The site on this bacterial response regulator receiver poses a mixed chemical problem. It has an exposed nonpolar patch of methionine, isoleucine, alanine and phenylalanine, bordered by polar groups, several basic side chains and an aspartate. A binder has to cover the patch without stripping water from charges it cannot compensate.

Target sequence: MNKEVLAAVSDMIFAAKINGAATQAEVNVTFVKSLEKLIERATNLTPKLIILDLNNPRFDSITAIKELKSNQALCAIPIVGFLSHVQVELRRQAQEIGCDVTIPRSQFNTNLVDILSGQYPSQKTK

Starting design, a helical minibinder of 68 residues: QFFNFSKEQIKEIYRIAKKVFDSDEDDEASQRIEKIFFKILLILMPPNSKFIMELREEEEEEEEEENQ

Folding the sequences together gives this model.
Amino acid sequence: MNKEVLAAVSDMIFAAKINGAATQAEVNVTFVKSLEKLIERATNLTPKLIILDLNNPRFDSITAIKELKSNQALCAIPIVGFLSHVQVELRRQAQEIGCDVTIPRSQFNTNLVDILSGQYPSQKTK
Amino acid sequence: QFFNFSKEQIKEIYRIAKKVFDSDEDDEASQRIEKIFFKILLILMPPNSKFIMELREEEEEEEEEENQ
């Protein structure tokens, strides 16, 4: 069973919470700090899930989604993006270019273990 | 003792953890060290969550200035 999860998160406290939830979800989370490392680690680990903070100040999240989805080896990996609920245009752009799930940051925080376990709401009907 | 950490000790632990978190190094050893600090922060959070969130808020303001 693939237990690898890749996360690009810029907030240290939130990253710590994700890591704590990873134990409960029985997954291993690798944290990346740059777009280059995101692509490198996705290629090397073949994770079952990629988590992106869409408000990440370290690299453009829209560019990251495009690169992941345009890469034939990586495009099947589910991407769960979280962002502030007021970022309506960013959410629309992420969904348009192929982010599989977009959810408000508060909802992501409430459901960390479920999301890490691969239990997240489908975005296709909304 | 975990129960007797002072605010100054917590601030120093937070500062060191932030340096580790902000490092460009992400090899296996660096990832293990980072995760140790994640566990320490989670142990400290319940009795100190307000203070730690204040440190986080101060850090966010500093990073916004630096990124402008």
């Amino acid at each position: 069973m693939n237990k690898e999860v890749l996360a690009a998160v810029s907030d240290m406290i939130f990253a710590a919470k994700i890591n704590g939830a990873a134990t409960q979800a029985e997954v291993n989370v690798t944290f990346v700090k740059s777009l280059e490392k995101l692509i490198e680690r996705a290629t090397n680990l073949t994770p079952k899930l990629i988590i992106l903070d869409l408000n990440n100040p370290r690299f453009d999240s829209i560019t990251a989604i495009k690169e992941l989805k345009s890469n034939q080896a990586l495009c099947a990996i589910p991407i769960v993006g979280f962002l502030s609920h007021v970022q309506v245009e960013l959410r629309r752009q992420a969904q348009e270019i192929g982010c599989d799930v977009t959810i408000p940051r508060s909802q992501f925080n409430t459901n960390l273990v479920d999301i890490l376990s691969g239990q997240y709401p489908s975005q296709k009907t909304k | 003792q975990f129960f007797n950490f002072s605010k100054e000790q917590i601030k120093e632990i937070y500062r060191i953890a932030k340096k580790v978190f902000d490092s460009d190094e992400d090899d296996e050893a660096s990832q293990r060290i980072e995760k140790i600090f994640f566990k320490i922060l989670l142990i400290l959070m319940p009795p100190n969550s307000k203070f730690i969130m204040e440190l986080r808020e101060e850090e966010e303001e500093e990073e916004e200035e630096e990124n402008q």

Nothing here was measured; structures and outcomes alike are predictions. Each mutant is made from the best design so far and compared with it, and its mutations carry forward only if it comes out ahead.

## Mutant 1

Asp22→Glu/Asp26→Phe/Gln31→His/Lys35→Arg is predicted to bind more weakly than the starting design. In the binder's loop, Asp26 forms salt bridges with target Lys37 and Arg41, which phenylalanine cannot replace. On helix 2, Arg35 keeps a hydrogen bond to target Asn28 but loses the one to the Val29 backbone, while His31 bonds to target Thr30 instead of the Phe31 backbone. The lost salt bridges are a plausible cause, though not an isolated one.

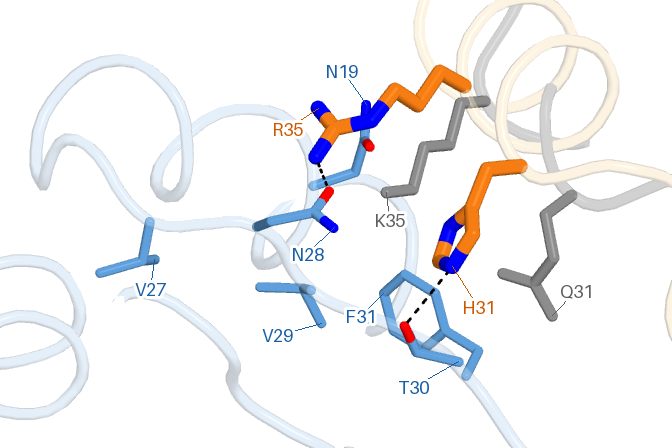
Lys35→Arg and Gln31→His near target Asn28, Val29, Thr30 and Phe31, with old side chains gray, new ones orange and target residues blue. The close-ups each come from a single predicted structure, whose polar contacts are dashed; the description keeps to bonds found in a majority of the models.

## Mutant 2

Lys18→Leu/Arg56→Tyr comes out behind in the prediction. On helix 1, leucine lies against target Met12 as lysine does. On helix 3, tyrosine trades arginine's salt bridge to target Asp11 for a hydrogen bond and loses contact with target Ile13. The binder also shifts, so the cost is hard to assign to either mutation.

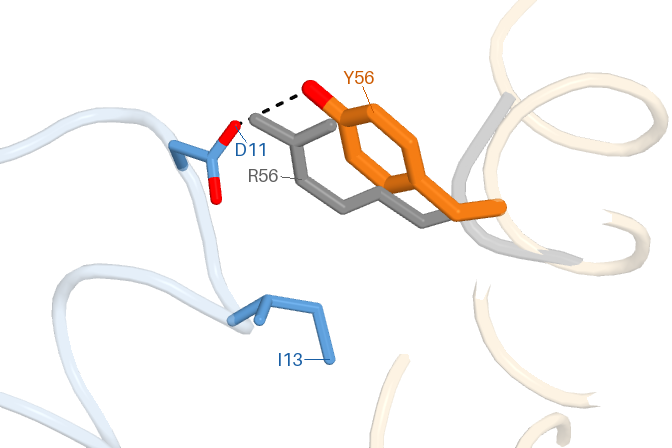
Arg56→Tyr beside target Asp11 and Ile13.

## Mutant 3

With Lys18→Glu/Lys35→Trp/Met53→Lys/Arg56→Glu, predicted binding is greatly reduced. No reliable pose emerges, so only the old contacts offer clues. Glu56 would put a negative charge beside target Asp11, and bulky Trp35 would probably disrupt lysine's hydrogen bonds to target Asn28 and Val29.

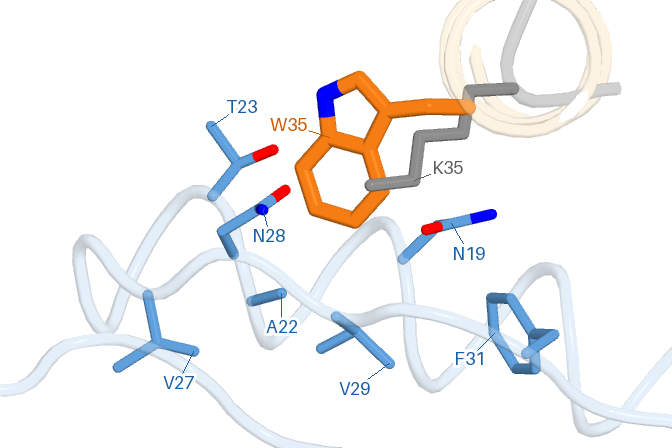
Lys35→Trp with target Asn19, Asn28, Val29 and Phe31.

## Mutant 4

Ala17→Lys/Asp27→Arg/Lys35→Ala/Leu42→Ile falls far behind in the prediction, and its placement is uncertain. In the starting design, Ala17 sits against target Met12, where a long charged side chain may not fit. Alanine at 35 cannot make lysine's hydrogen bonds, and isoleucine at 42 changes the shape presented to target Ala16 and Lys17. Any of these could contribute.

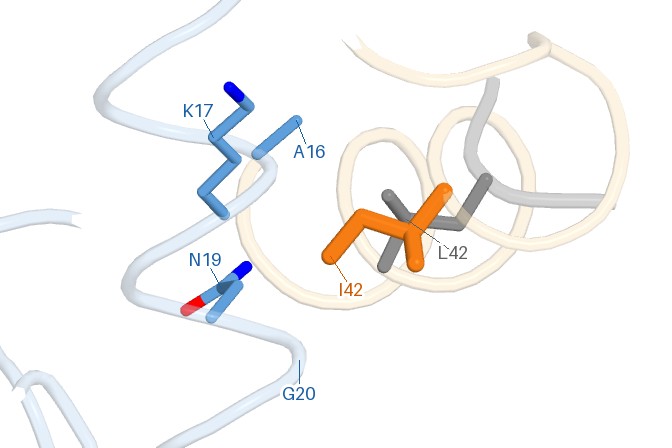
Leu42→Ile near target Ala16, Lys17, Asn19 and Gly20.

## Mutant 5

Glu34→Ile/Leu41→Ser is predicted to bind much more weakly. Helix 2 gives up two kinds of contact: the Glu34 salt bridge to target Lys33, and the packing of Leu41 against target Met12. Serine is probably too short and polar to cover the methionine. The pose also moves, and binder Asp22 loses its salt bridge to target Arg58.

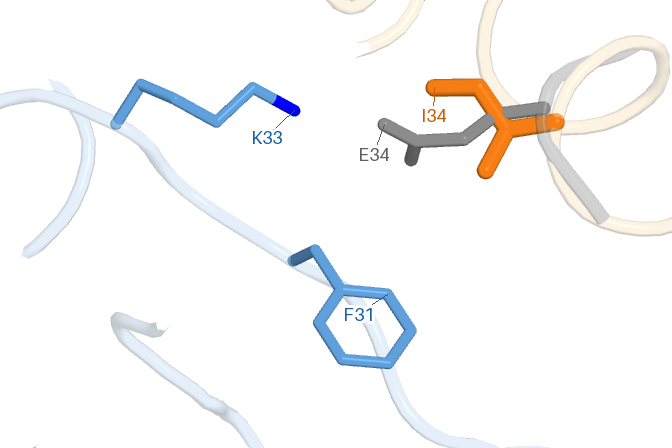
Glu34→Ile beside target Phe31 and Lys33.

## Mutant 6

Lys18→Phe/Arg56→His leaves predicted binding essentially unchanged, so it is not kept. Phe18 still rests on target Met12. His56 replaces the salt bridge to target Asp11 with a hydrogen bond and stays against target Ile13. Both positions keep their partners, which may explain the tolerance.

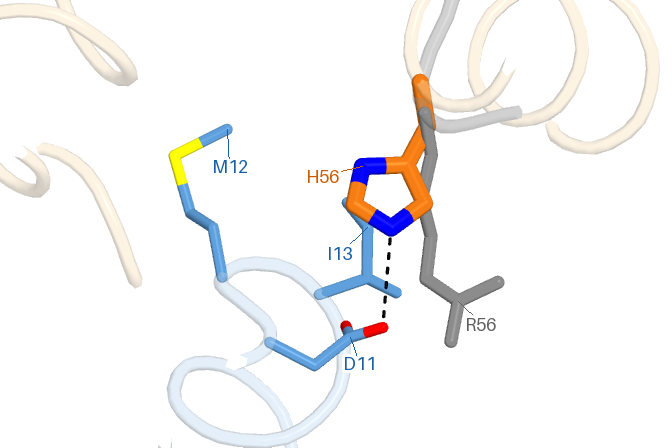
Arg56→His with target Asp11, Met12 and Ile13.

## Mutant 7

For Phe38→Ser/Arg56→Val, predicted binding is sharply reduced. The Phe38 ring spans target Ala15, Ala16, Asn19 and Phe31. Serine reaches only Ala16 and Asn19, although it hydrogen-bonds to the latter. Val56 has no lasting contact with the target. Both mutations shorten interface side chains, and the new hydrogen bond apparently cannot make up for the combined loss.

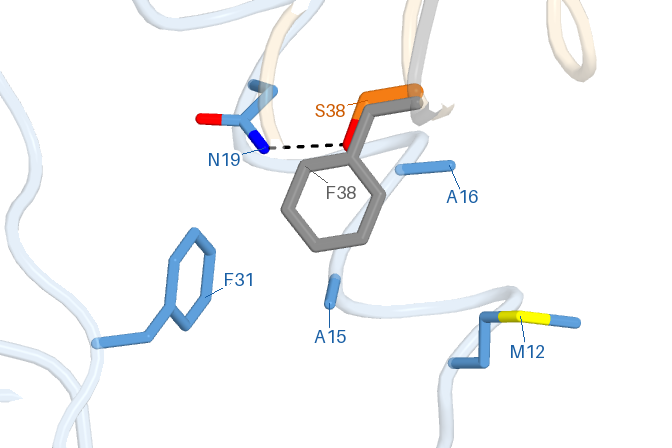
Phe38→Ser among target Met12, Ala15, Ala16, Asn19 and Phe31.

## Mutant 8

Glu12→Lys/Lys50→Asp/Arg56→Tyr/Glu60→Lys comes out about level in the prediction and is set aside. Lys60 turns a like-charge approach to target Asp11 into a salt bridge, while Tyr56 exchanges its position's salt bridge for a hydrogen bond, here retaining contact with target Ile13. These effects may offset each other. Positions 12 and 50 stay off the interface.

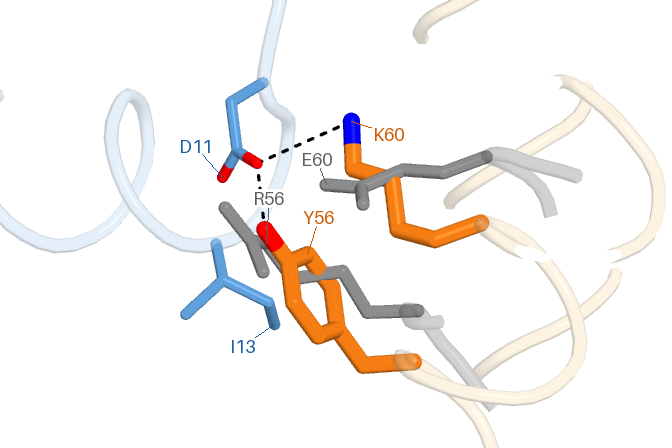
Arg56→Tyr and Glu60→Lys near target Asp11 and Ile13.

## Mutant 9

Phe21→Tyr/Asp22→Lys/Glu25→Asp/Glu60→Lys is predicted to bind more tightly and becomes the best design so far. Tyr21 keeps an aromatic ring against target Met12, Ala15 and Lys33 and adds a hydrogen bond to the target's Val9 backbone. Tyrosine suits such a boundary, covering nonpolar surface while offering a hydroxyl to a polar group.

Lys22 gives up the salt bridge to target Arg58. Lys60 only grazes target Asp11, but removes a like charge from its vicinity. In the binder's loop, Ser23 gains a backbone hydrogen bond to target Lys33, and Asp24 gains a hydrogen bond to target Ser34. All four mutations carry forward, and none can be credited alone.

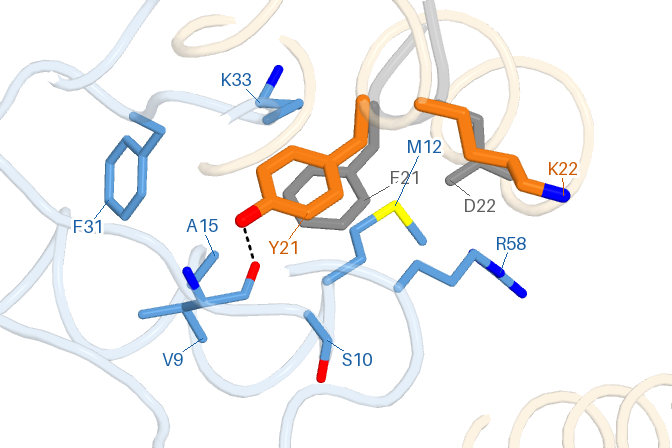
Phe21→Tyr and Asp22→Lys with target Val9, Met12, Ala15, Lys33 and Arg58.

## Mutant 10

With Lys18→Leu/Glu57→Ala, predicted binding is improved, and both mutations join the best design so far. Position 18 touches target Met12 before and after, and position 57 has no steady partner, so the contacts show no clear cause. Leucine may be a better neighbor for methionine than a charged lysine. However, it also appears in mutant 2, which falls behind, so any benefit can be outweighed or depends on context.

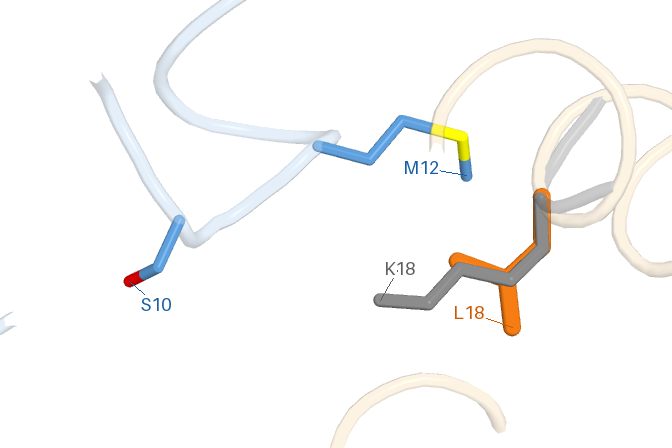
Lys18→Leu beside target Ser10 and Met12.

## Mutant 11

Phe2→His/Ile36→Phe is predicted to bind about as well as mutant 10 and is not adopted. Neither position engages the target with either side chain, which is consistent with a neutral result.

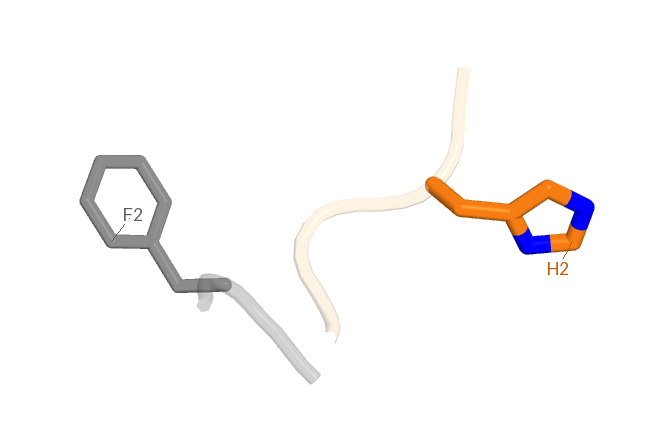
Phe2→His, with the old binder laid onto the new pose and no target residue close enough to draw.

## Mutant 12

Asp24→Gln/Met53→Tyr comes out far behind in the prediction. Asp24 hydrogen-bonds to target Ser34 and lies against target Lys37, whereas glutamine hardly reaches the surface. The neighboring backbone bond from binder Ser23 to target Lys33 disappears too. Since position 53 has no steady contact either way, the loop mutation is the likelier cause.

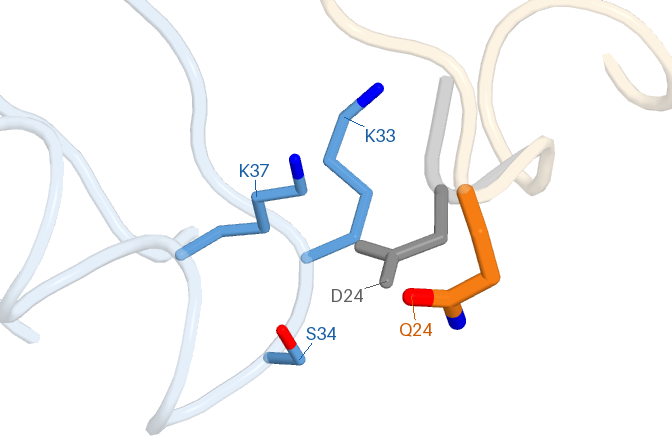
Asp24→Gln near target Lys33, Ser34 and Lys37.

## Mutant 13

Asn48→Glu/Ile52→Met reduces predicted binding. Methionine settles against target Ile13, which the binder's isoleucine only brushes, and position 48 remains out of contact. The contacts do not explain the loss, but they show that added packing need not mean a better design.

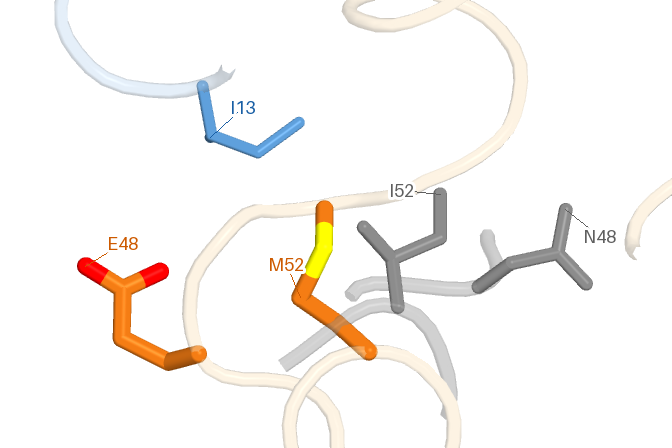
Ile52→Met and Asn48→Glu, shown with target Ile13.

## Mutant 14

Phe3→Leu/Ser30→Asn is predicted to bind far more weakly. Neither original residue holds a steady contact with the target, yet the mutant cannot be placed with confidence. An effect on the binder's own fold is possible, but the interface offers no explanation.

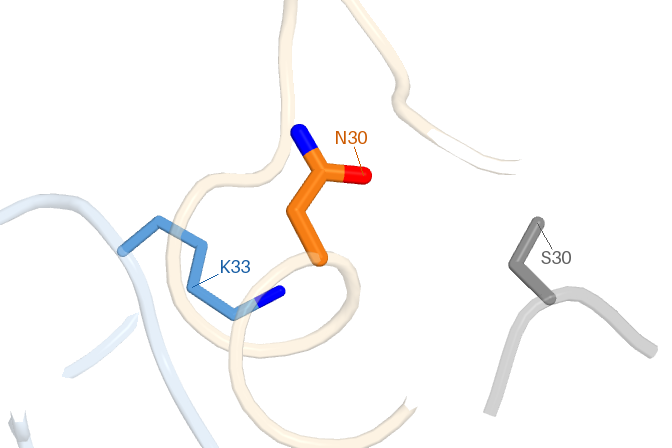
Ser30→Asn near target Lys33, with the mutant laid onto the earlier design's pose.

## Mutant 15

Glu34→Gln/Ala57→Glu ends up behind in the prediction. Glutamine has nearly the shape of glutamate, but makes a neutral hydrogen bond to target Lys33 in place of the salt bridge. The loop's bonds to target Lys33 and Ser34 also go, despite new contacts with target Phe31. Together with mutant 5, this suggests a preference for negative charge at 34, although restoring Glu57 may contribute.

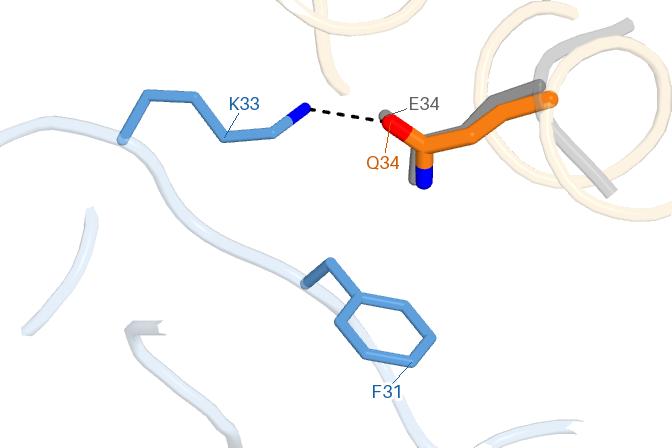
Glu34→Gln beside target Phe31 and Lys33.

## Mutant 16

With Leu18→Ile/Ser23→Gly/Asp24→Ile/Gln31→His, predicted binding is greatly reduced. There is no dependable pose to inspect. Isoleucine at 24 lacks aspartate's polar group for bonding to target Ser34, and glycine at 23 may loosen the backbone that meets target Lys33. The effects at 18 and 31 cannot be separated from these.

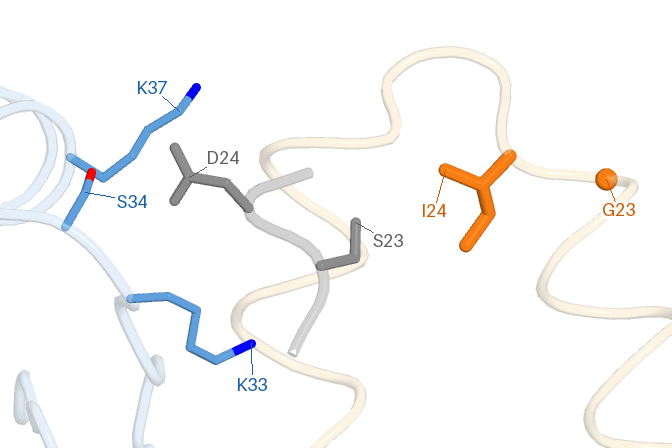
Asp24→Ile and Ser23→Gly near target Lys33, Ser34 and Lys37, with the mutant laid onto the earlier design's pose.

## Mutant 17

Lys19→Arg/Glu28→Pro makes little difference to predicted binding and is not carried forward. Neither position contacts the target steadily. Elsewhere, binder Asp24 loses its hydrogen bond to target Ser34, and binder Arg56 loses contact with target Ile13. That hydrogen bond alone therefore seems unlikely to explain the losses seen when Asp24 is replaced.

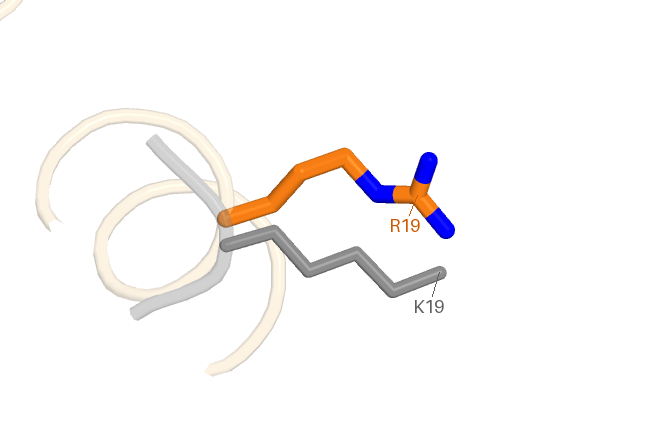
Lys19→Arg, with no target residue near enough to be drawn.

## Mutant 18

Asp24→Tyr/Leu41→Val is predicted to bind much more weakly. Tyrosine loses aspartate's contacts with target Ser34 and Lys37, and binder Ser23 loses its backbone bond. The shorter valine only skims target Met12. New contacts, including a salt bridge from binder Asp25 to target Lys37, apparently do not compensate.

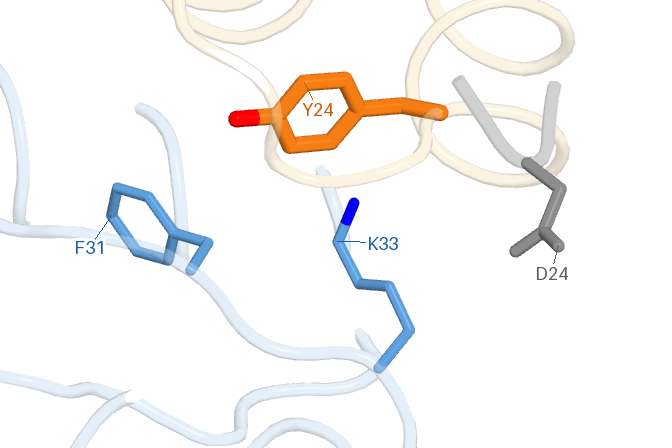
Asp24→Tyr near target Phe31 and Lys33, with the old binder laid onto the new pose.

## What this target wants

The best design overall is mutant 10, which carries Lys18→Leu/Phe21→Tyr/Asp22→Lys/Glu25→Asp/Glu57→Ala/Glu60→Lys. It is predicted to bind more tightly than the starting design, and its interface is modelled with confidence.

Final sequence: QFFNFSKEQIKEIYRIALKVYKSDDDDEASQRIEKIFFKILLILMPPNSKFIMELRAEEKEEEEEENQ

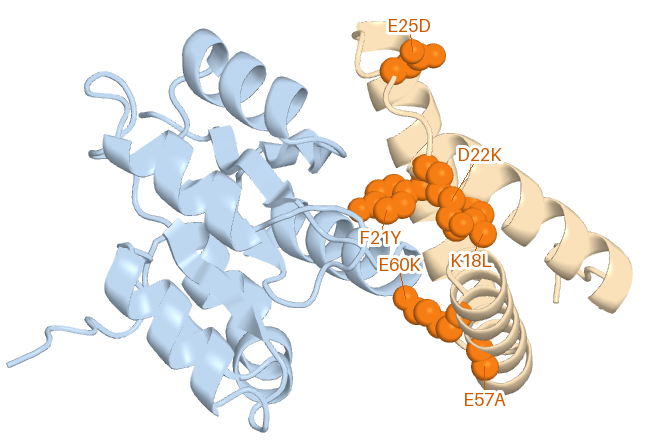
The whole final complex, with the target pale blue, the binder pale orange and side chains that differ from the start as orange spheres.

The predictions favor a largely nonpolar cover for target Met12, built from binder Tyr14, Ala17, Leu18, Tyr21 and Leu41. Binder Phe38 and Leu42 extend that cover around target Ala16. At position 21, the favored design has an aromatic ring that can also hydrogen-bond to the target backbone.

Around the patch, they favor complementary polar groups: binder Glu34 for target Lys33, Asp26 for target Lys37 and Arg41, and a short acidic side chain at 24 near target Ser34 and Lys37. Binder Lys35 supplies hydrogen bonds to target Asn28 and Val29. Binder Arg56 pairs with target Asp11, though hydrogen-bonding histidine or tyrosine is tolerated in some combinations.

They disfavor shrinking binder Phe38 or Leu41, replacing Lys35, and removing the acids at 24, 26 or 34. Every mutant here combines several mutations, so these preferences are inferences, best supported where different replacements point the same way, as at binder positions 24, 34, 35 and 41.